# An antibody Fv against an ArnR1-like winged helix-turn-helix protein

The binder covered a surface of the ArnR1-like winged helix-turn-helix domain-containing protein that had two parts: a helical face rich in basic side chains, and loops mixing charged residues with an exposed proline and phenylalanine.

Target sequence: MKAGRVKKRRNRLEIISEMLEAAEKGSRRTGIMYRANLSYELLVHYMSVLRENGLLETPDERTFFPTRKGHKFLKEFGELRELQHGFARKVMLINKMLDRGR

Starting Fv: VH: QVQLVQSGAEVKKPGSSVKVSCKTSGGSTNFNYINWVRQAPGQGPEWMGRVFIENGNTNYAQKFQGRITITADKSTSTAYMELSSLTSEDTAIYYCARSSDDSPATELEYWGQGTLVTVSS VL: QSVLTQPPSASGTPGQRVTISCSGSSSFNDRSVFNWYQHLPGTAPKLLMSSRNDRPSGVPARFSGSKSGTSASLAISGLRSEDEADYYCASFDSSEVALVFGGGTKLTVL

In silico complex, binder last:
């Protein structure tokens, strides 16, 4: 159980990405739960999602690693985040053209 | 089809270093670990370490910590293994190896041709 | 220290079934997966299969793998003279983040 607090609700892709990042150099279930700020129930659910979709693997049911597909998910999600950031920046710039003084 | 092509044989003096290359092609070339396994005369295979080509992340066998450096160049899909402070006990055939795209990363299906490194005075 | 222990030798006659065992030290657990490699001198090891009886294309069906606890077995049925080789088990030690090979078993076909 993470000792900190949940500051905002994340979507499904953000949770998956954080879990894969937490496992990138190998992690136990509890390490993933802590670093991705998950309840036990969310850990169980998303561990199943990651394994059934071939994003996470384990040599011994003790330590977990991203698969080749999991690493590709991380790269694709990172590119998605860059596109979202660029979109938000463009929206901000366009809105400022209509802002007469704030 | 997956291929792993290694650099040629080397003869080295004790105390020096060797750097072996492994160029990969076919399949998913950068989203894979390249593993380094050596085999000395009369001995079984010995895993030395691995690198994930896309991001350069490594894992090293404890025995080689401090002497081994494994790197990757993702623009050429090439992994490199450098072993320093060589002794005659490092005389071996050095292999690079990886898993298939559809199997666990630890199951080494594809192997390079091997690079003989001979350490002698 | 993670160790995979194999008998140093095994033998059989053509047509027989032979098994080769592999025992993992305490760093392995009952859910560890074991792989098997065939090794002919002067060549790279060849992946045969896992303890879950998965085998790469081109590996004959007479090779099979199994496990019980932290021990694994390779079975070769219908033994042939070409099966004379060294056989190595392997398993990933997740605590050390390292692949471990066994000491090997020399199989002689009599």
């Amino acid at each position: 159980m993470k000792a900190g607090r949940v500051k905002k609700r994340r979507n499904r892709l953000e949770i998956i990405s954080e879990m894969l990042e937490a496992a990138e150099k190998g992690s136990r279930r509890t390490g993933i739960m802590y670093r991705a700020n998950l309840s036990y129930e969310l850990l169980v659910h998303y561990m199943s999602v990651l394994r059934e979709n071939g994003l996470l693997e384990t040599p011994d049911e003790r330590t977990f690693f991203p698969t080749r597909k999991g690493h590709k998910f991380l790269k694709e999600f990172g590119e998605l985040r860059e596109l979202q950031h660029g979109f938000a920046r463009k929206v901000m710039l366009i809105n400022k053209m209509l802002d007469r003084g704030r | 089809q997956v291929q792993l092509v290694q650099s040629g044989a080397e003869v080295k003096k004790p105390g020096s270093s060797v750097k072996v290359s492994c160029k990969t092609s076919g399949g998913s070339t950068n989203f894979n670990y390249i593993n380094w396994v050596r085999q000395a005369p009369g001995q079984g295979p010995e895993w030395m370490g691995r690198v994930f080509i896309e991001n350069g992340n490594t894992n090293y066998a404890q025995k080689f910590q401090g002497r081994i450096t494994i790197t990757a160049d993702k623009s050429t899909s090439t992994a490199y293994m450098e072993l320093s402070s060589l002794t005659s006990e490092d005389t071996a055939i050095y292999y690079c190896a990886r898993s298939s795209d559809d199997s666990p990363a630890t199951e080494l299906e594809y192997w390079g041709q091997g690079t003989l490194v001979t350490v002698s005075s | 220290q993670s160790v995979l222990t194999q008998p140093p030798s095994a033998s059989g006659t053509p047509g027989q079934r032979v098994t080769i065992s592999c025992s993992g030290s305490s760093s392995f657990n009952d859910r560890s997966v074991f792989n098997w490699y065939q090794h002919l001198p002067g060549t790279a090891p060849k992946l045969l299969m896992s303890s879950r009886n998965d085998r790469p294309s081109g590996v004959p069906a007479r090779f099979s793998g199994s496990k019980s606890g932290t021990s694994a077995s390779l079975a070769i049925s219908g033994l042939r003279s070409e099966d004379e080789a060294d056989y190595y088990c392997a398993s990933f030690d997740s605590s050390e983040v390292a692949l471990v090979f066994g000491g090997g078993t020399k199989l002689t076909v009599l």

Numbering runs sequentially along each chain, not by an antibody scheme. Binder residues carry VH or VL, and all others belong to the target. At the start, VH met the helix bearing Arg68, His71, Lys72 and Lys75, while VL covered the stretch from Pro59 to Phe65. Every structure and outcome here came from computational prediction, and none was measured at the bench.

## 1. VH Asp101Gly and VL Ser94Ala

VH Asp101 lay against Arg68, and VL Ser94 hydrogen-bonded to Asp60 and Thr63. Replacing both brought a large predicted loss, leaving the starting design as the running best. The variant could not be placed reliably on the target. Lost polar interactions may have been responsible, but neither substitution was isolated.

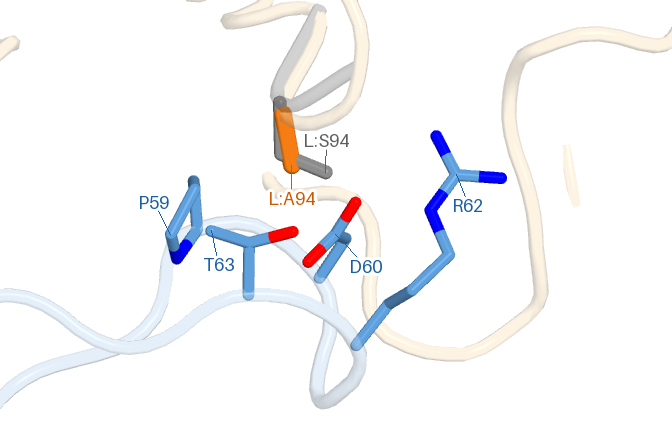
VL Ser94Ala overlaid on the earlier pose, with the old side chain gray, the new one orange, and target Pro59, Asp60, Arg62 and Thr63 blue. These views use one predicted model apiece and draw its polar contacts as dashes; only those that persist from model to model count as bonds in the text.

## 2. VL Arg31Gly

VL Arg31, in CDR-L1, rested against Glu61. Glycine gave a predicted gain, and this variant became the running best. VL Gly31 only grazed Pro59, Asp60 and Glu61, and VH Asp101 stopped packing against Arg68. The contacts did not explain the gain, though a more flexible loop may have helped.

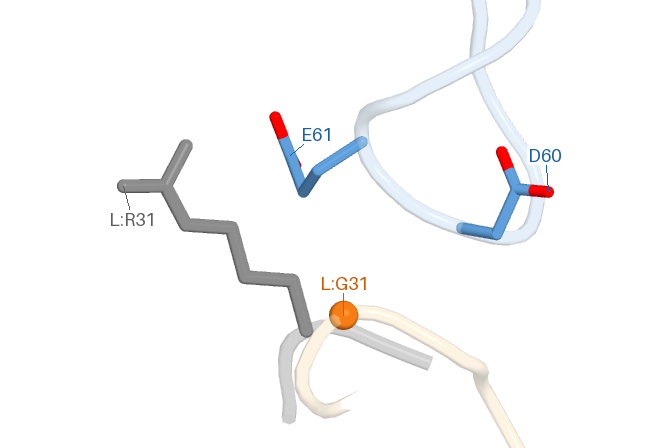
VL Arg31Gly beside target Asp60 and Glu61.

## 3. VL Asn29Gln

In the running best, VL Asn29 made only faint contact with Asp60 and Arg62. Lengthening it to glutamine caused a large predicted loss. No dependable binding arrangement emerged. Since the amide was retained, its reach or the shape of CDR-L1 may have mattered.

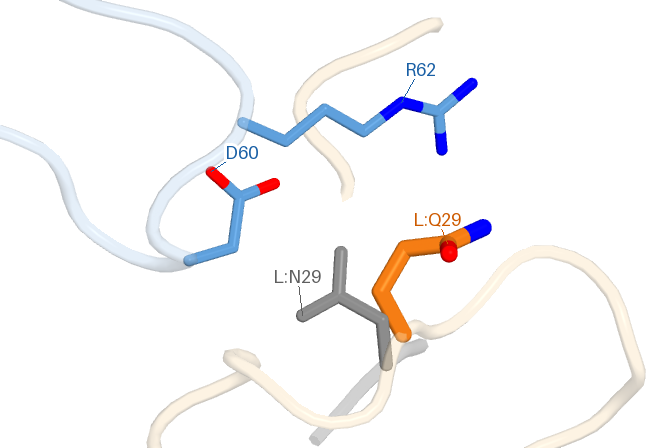
VL Asn29Gln near target Asp60 and Arg62.

## 4. VH Ser100Tyr and VL Gly31Tyr

VH Ser100 had no consistent target contact, while VL Gly31 skimmed Pro59, Asp60 and Glu61. The predicted loss from the two tyrosines was large. The Fv's placement became uncertain, perhaps because one or both rings crowded the loops.

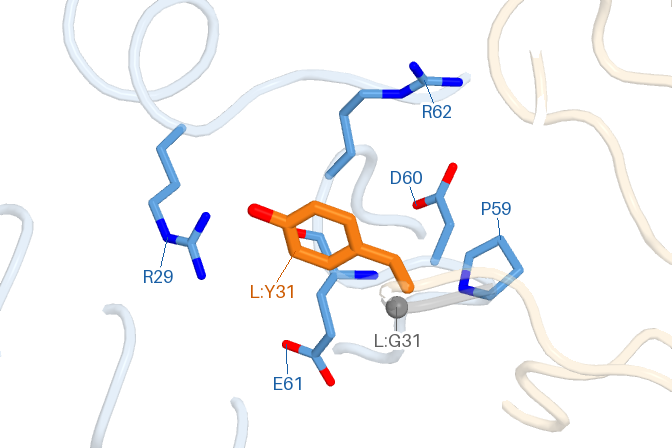
VL Gly31Tyr overlaid on the earlier pose, with target Arg29, Pro59, Asp60, Glu61 and Arg62.

## 5. VL Phe92Trp

VL Phe92, in CDR-L3, sat against the nonpolar pair Pro59 and Phe65. Tryptophan led to a predicted loss. It kept both partners, but VL Val97 left Phe65 and VL Ser94 shifted its packing from Thr63 to Arg62. Although VH Asp101 regained Arg68, the larger ring probably disturbed its own neighbours.

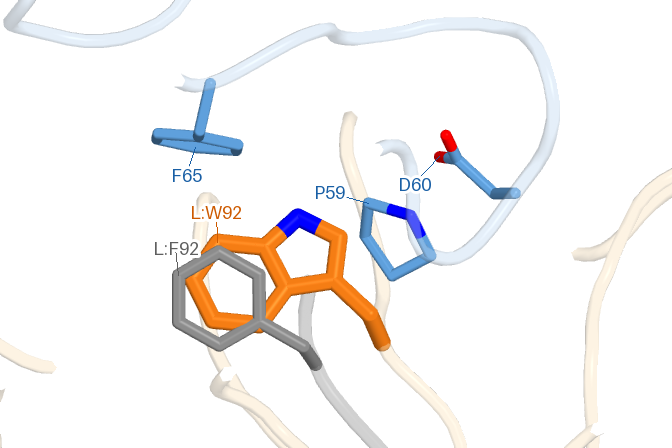
VL Phe92Trp with target Pro59, Asp60 and Phe65.

## 6. VL Ser27Glu

VL Ser27 hydrogen-bonded to Arg62 through its backbone. With glutamate the prediction was essentially unchanged, and serine was kept. The new residue only brushed Arg62 and formed no salt bridge, suggesting that a nearby opposite charge offered little without suitable geometry.

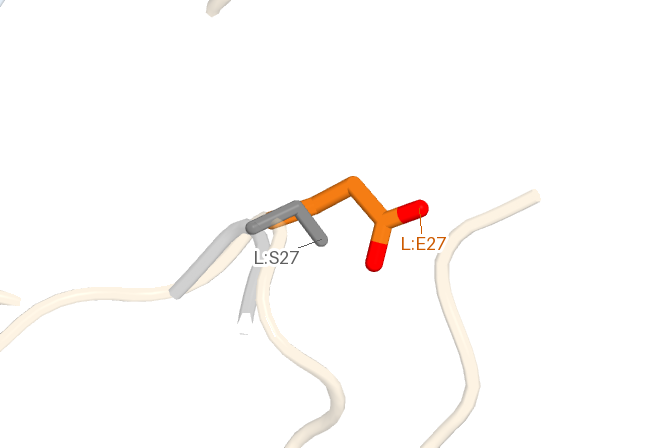
VL Ser27Glu, with no target residue close enough to be drawn.

## 7. VH Phe31Ile

VH Phe31, in CDR-H1, stretched across His71, Lys72 and Lys75. A predicted loss followed its replacement by isoleucine. VH Ile31 touched Arg68, His71 and Lys72, with a backbone hydrogen bond to Arg68, and VH Asp101 gained a salt bridge to that arginine. These additions apparently could not replace the broad ring and its reach to Lys75.

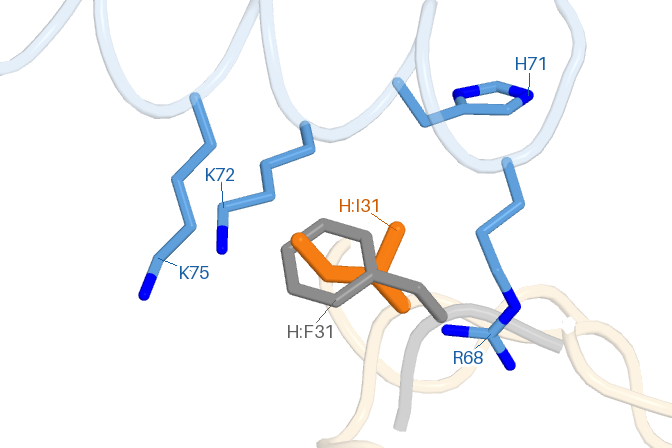
VH Phe31Ile with target Arg68, His71, Lys72 and Lys75.

## 8. VH Phe31Glu

The same ring over His71, Lys72 and Lys75 was exchanged for glutamate. This too was a predicted loss. VH Glu31 lay against Arg68 and Lys72 without forming a salt bridge. Together with isoleucine, it suggested that aromatic coverage of the helix counted for more here than complementary charge.

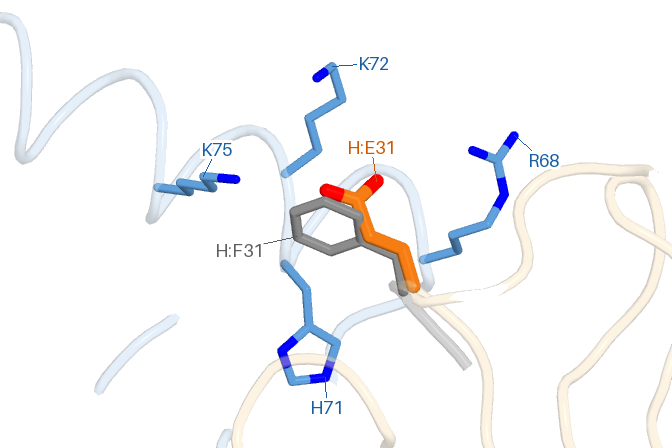
VH Phe31Glu with target Arg68, His71, Lys72 and Lys75.

## 9. VH Pro104Asp and VL Gly31Thr

VH Pro104 lightly touched Glu57, as VL Gly31 did Pro59, Asp60 and Glu61. The pair of substitutions produced a large predicted loss. No reliable complex was modelled. Repulsion from Glu57 or altered backbone preferences in either loop could have contributed.

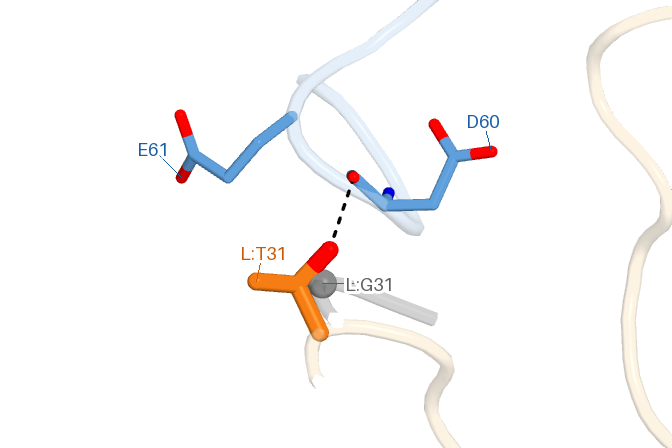
VL Gly31Thr beside target Asp60 and Glu61.

## 10. VH Ser99Asn and VH Ser100Ala

Neither of these CDR-H3 serines contacted the target consistently. Changing them together resulted in a predicted loss. Their replacements also stayed clear, but VL Ser94 lost its hydrogen bond and packing with Thr63, while VL Asn29 settled against Arg62. The effect was probably indirect, through loop shape.

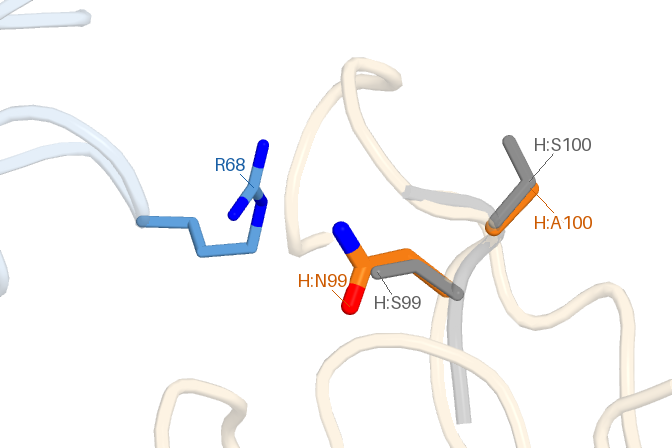
VH Ser99Asn and VH Ser100Ala with target Arg68.

## 11. VH Arg50Leu

VH Arg50, in CDR-H2, scarcely reached Phe65. Leucine incurred a large predicted loss. The variant had no well-defined position on the target. So faint a contact did not account for this, and the arginine may instead have supported the Fv's own loops.

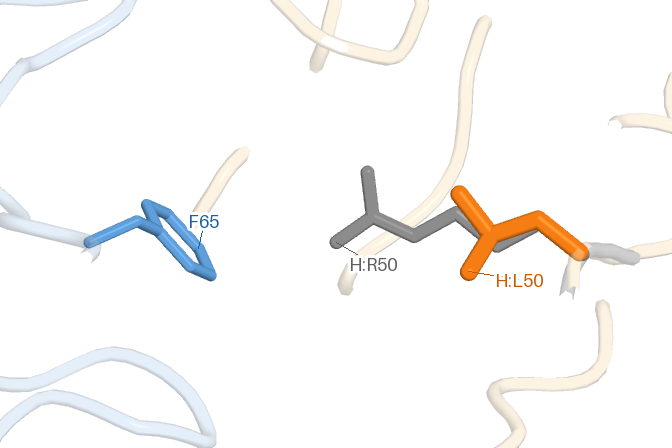
VH Arg50Leu overlaid on the earlier pose, near target Phe65.

## 12. VH Phe52Leu

VH Phe52, also in CDR-H2, leaned on His71. Leucine yielded a predicted gain and joined VL Gly31 in the running best. It preserved the His71 contact, while packing appeared between VH Asp101 and Arg68 and between VL Ser94 and Phe65. The smaller hydrophobic side chain may have let the Fv seat more closely.

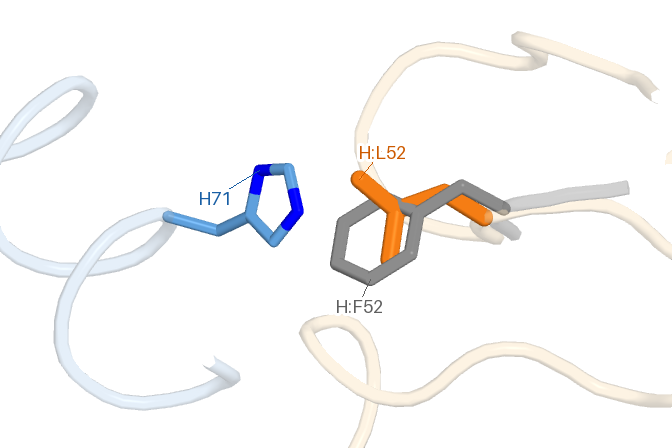
VH Phe52Leu beside target His71.

## 13. VH Asn32Ala

VH Asn32 now rested against Arg68. Alanine was neutral in the prediction and was not carried forward. It hardly reached Arg68, and VH Asp101 lost its backbone hydrogen bond to that residue, so both interactions seemed dispensable in this setting.

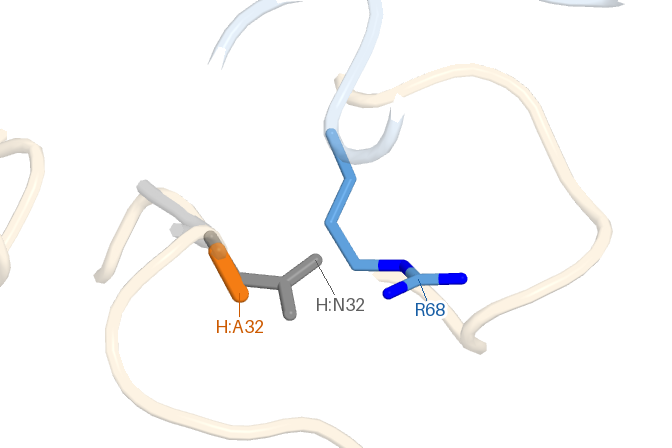
VH Asn32Ala beside target Arg68.

## 14. VL Phe92Trp

VL Phe92, still against Pro59 and Phe65, was changed to tryptophan with VH Leu52 now present. This time the predicted loss was large. Tryptophan retained both partners and VL Ser27 gained a backbone hydrogen bond to Arg62, but VL Ser94 and VL Val97 both lost Phe65. Again, extra bulk appeared to cost neighbouring contacts.

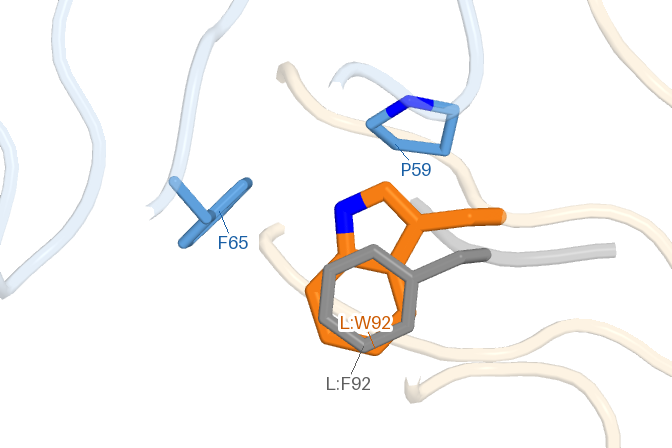
VL Phe92Trp with target Pro59 and Phe65.

## 15. VH Ala105Gln

The backbone of VH Ala105, in CDR-H3, hydrogen-bonded to Glu57. Glutamine registered a predicted loss. It lay against Arg68 and no longer made that bond, suggesting that the new side-chain contact was a poor exchange for the backbone interaction.

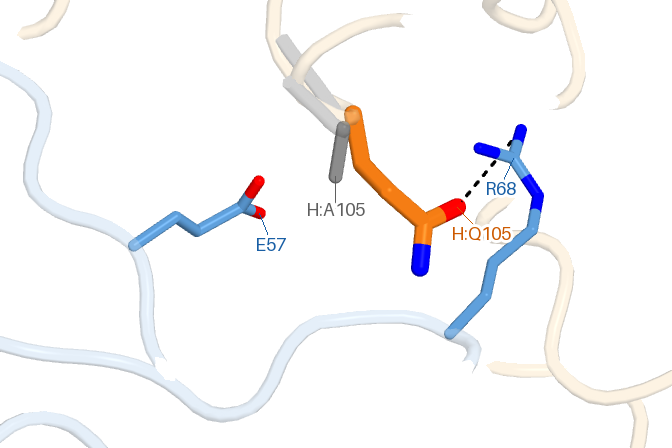
VH Ala105Gln with target Glu57 and Arg68.

## 16. VH Glu54Val

VH Glu54, in CDR-H2, formed a salt bridge with Lys75. A large predicted loss came with valine. The complex could not be modelled with confidence, plausibly because a short nonpolar side chain left Lys75 without its charge partner.

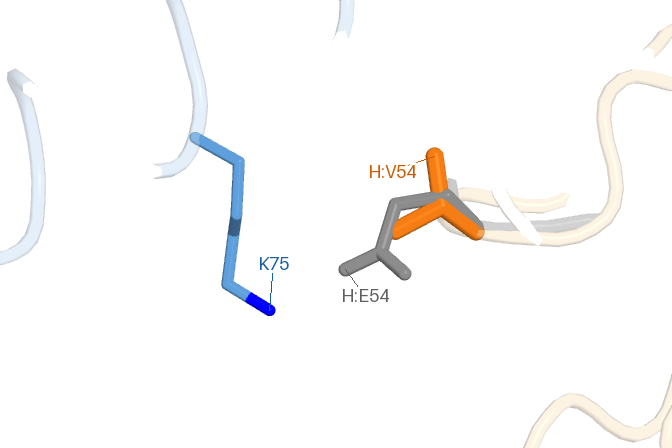
VH Glu54Val overlaid on the earlier pose, near target Lys75.

## 17. VH Asp101Thr

VH Asp101 met Arg68 through packing and a backbone hydrogen bond. Threonine caused a large predicted loss. No trustworthy placement remained, as in the earlier double variant with glycine here. Aspartate's charge near Arg68, or its influence on CDR-H3 shape, probably mattered.

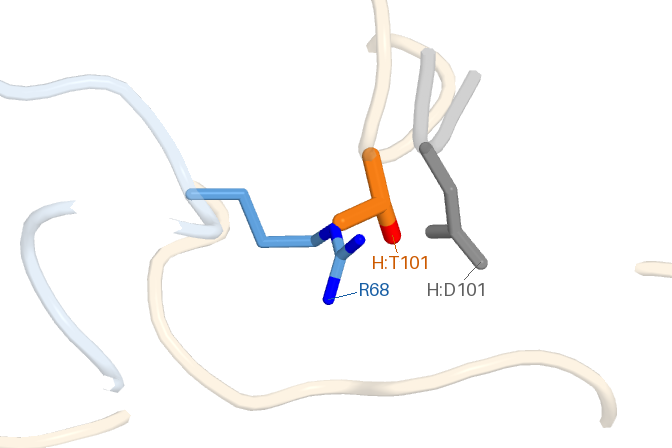
VH Asp101Thr overlaid on the earlier pose, near target Arg68.

## 18. VH Ser28Asp and VH Thr106Trp

In the running best, neither VH Ser28 nor VH Thr106 held a lasting target contact. Together the substitutions gave a predicted gain and were kept. VH Asp28 formed salt bridges with Arg68 and Lys72, and VH Trp106 covered Pro59 and Phe65. Elsewhere, VH Tyr33 gained a hydrogen bond to His71 and VH Asn57 one to Glu24, while VH Asn32 and VL Ser94 lost some packing. Charge pairing and nonpolar burial both plausibly helped, but their shares could not be separated.

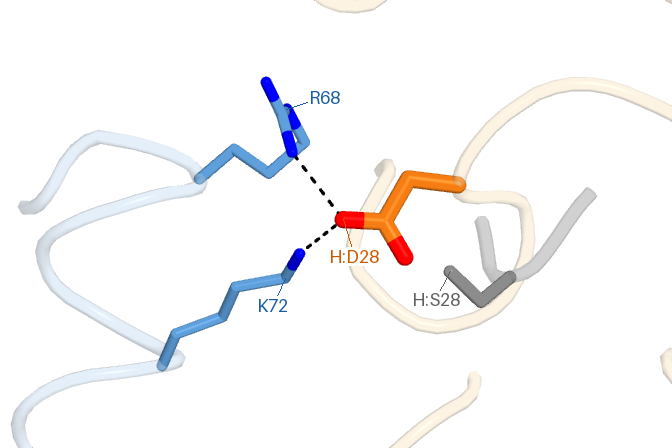
VH Ser28Asp with target Arg68 and Lys72, the earlier binder overlaid on the new pose.

## The resulting design and the target's preferences

The best design overall combined VL Arg31Gly with VH Ser28Asp, VH Phe52Leu and VH Thr106Trp. It showed a large predicted gain over the start and a confidently modelled interface.

Final Fv: VH: QVQLVQSGAEVKKPGSSVKVSCKTSGGDTNFNYINWVRQAPGQGPEWMGRVLIENGNTNYAQKFQGRITITADKSTSTAYMELSSLTSEDTAIYYCARSSDDSPAWELEYWGQGTLVTVSS VL: QSVLTQPPSASGTPGQRVTISCSGSSSFNDGSVFNWYQHLPGTAPKLLMSSRNDRPSGVPARFSGSKSGTSASLAISGLRSEDEADYYCASFDSSEVALVFGGGTKLTVL

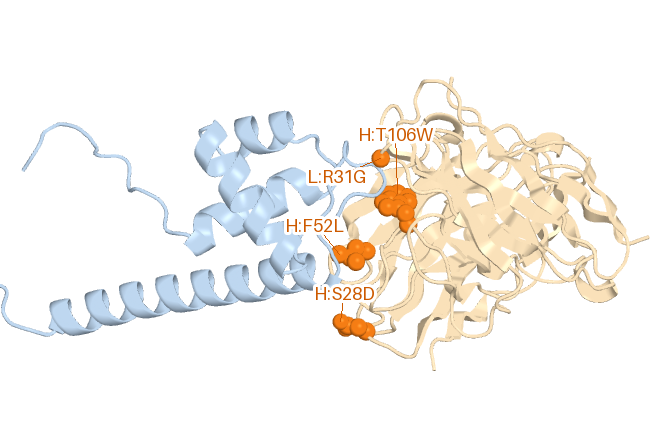
The whole final complex, with the target pale blue, the binder pale orange and side chains differing from the start as orange spheres.

On the basic helix, the predictions favored well-placed acids around hydrophobic packing. VH Glu54 paired with Lys75, and VH Asp28, VH Asp101 and VH Asp102 gathered at Arg68. An aromatic ring suited VH position 31, whereas the smaller leucine suited VH position 52 against His71.

On the target's loops, they favored covering Pro59 and Phe65 with VL Phe92, joined by VH Trp106 (tested only alongside VH Asp28) and, at Phe65, VL Val97. Small residues completed this region: VL Gly31, VL Ser94 hydrogen-bonding to Asp60 and Thr63, and VH Ala105 offering its backbone to Glu57.

The predictions argued against removing the acids at VH positions 54 and 101, replacing the ring of VH Phe31, or enlarging VL Phe92 or VH Ala105. They also favored keeping VL Asn29 and VH Arg50, even though both made little direct contact when tested.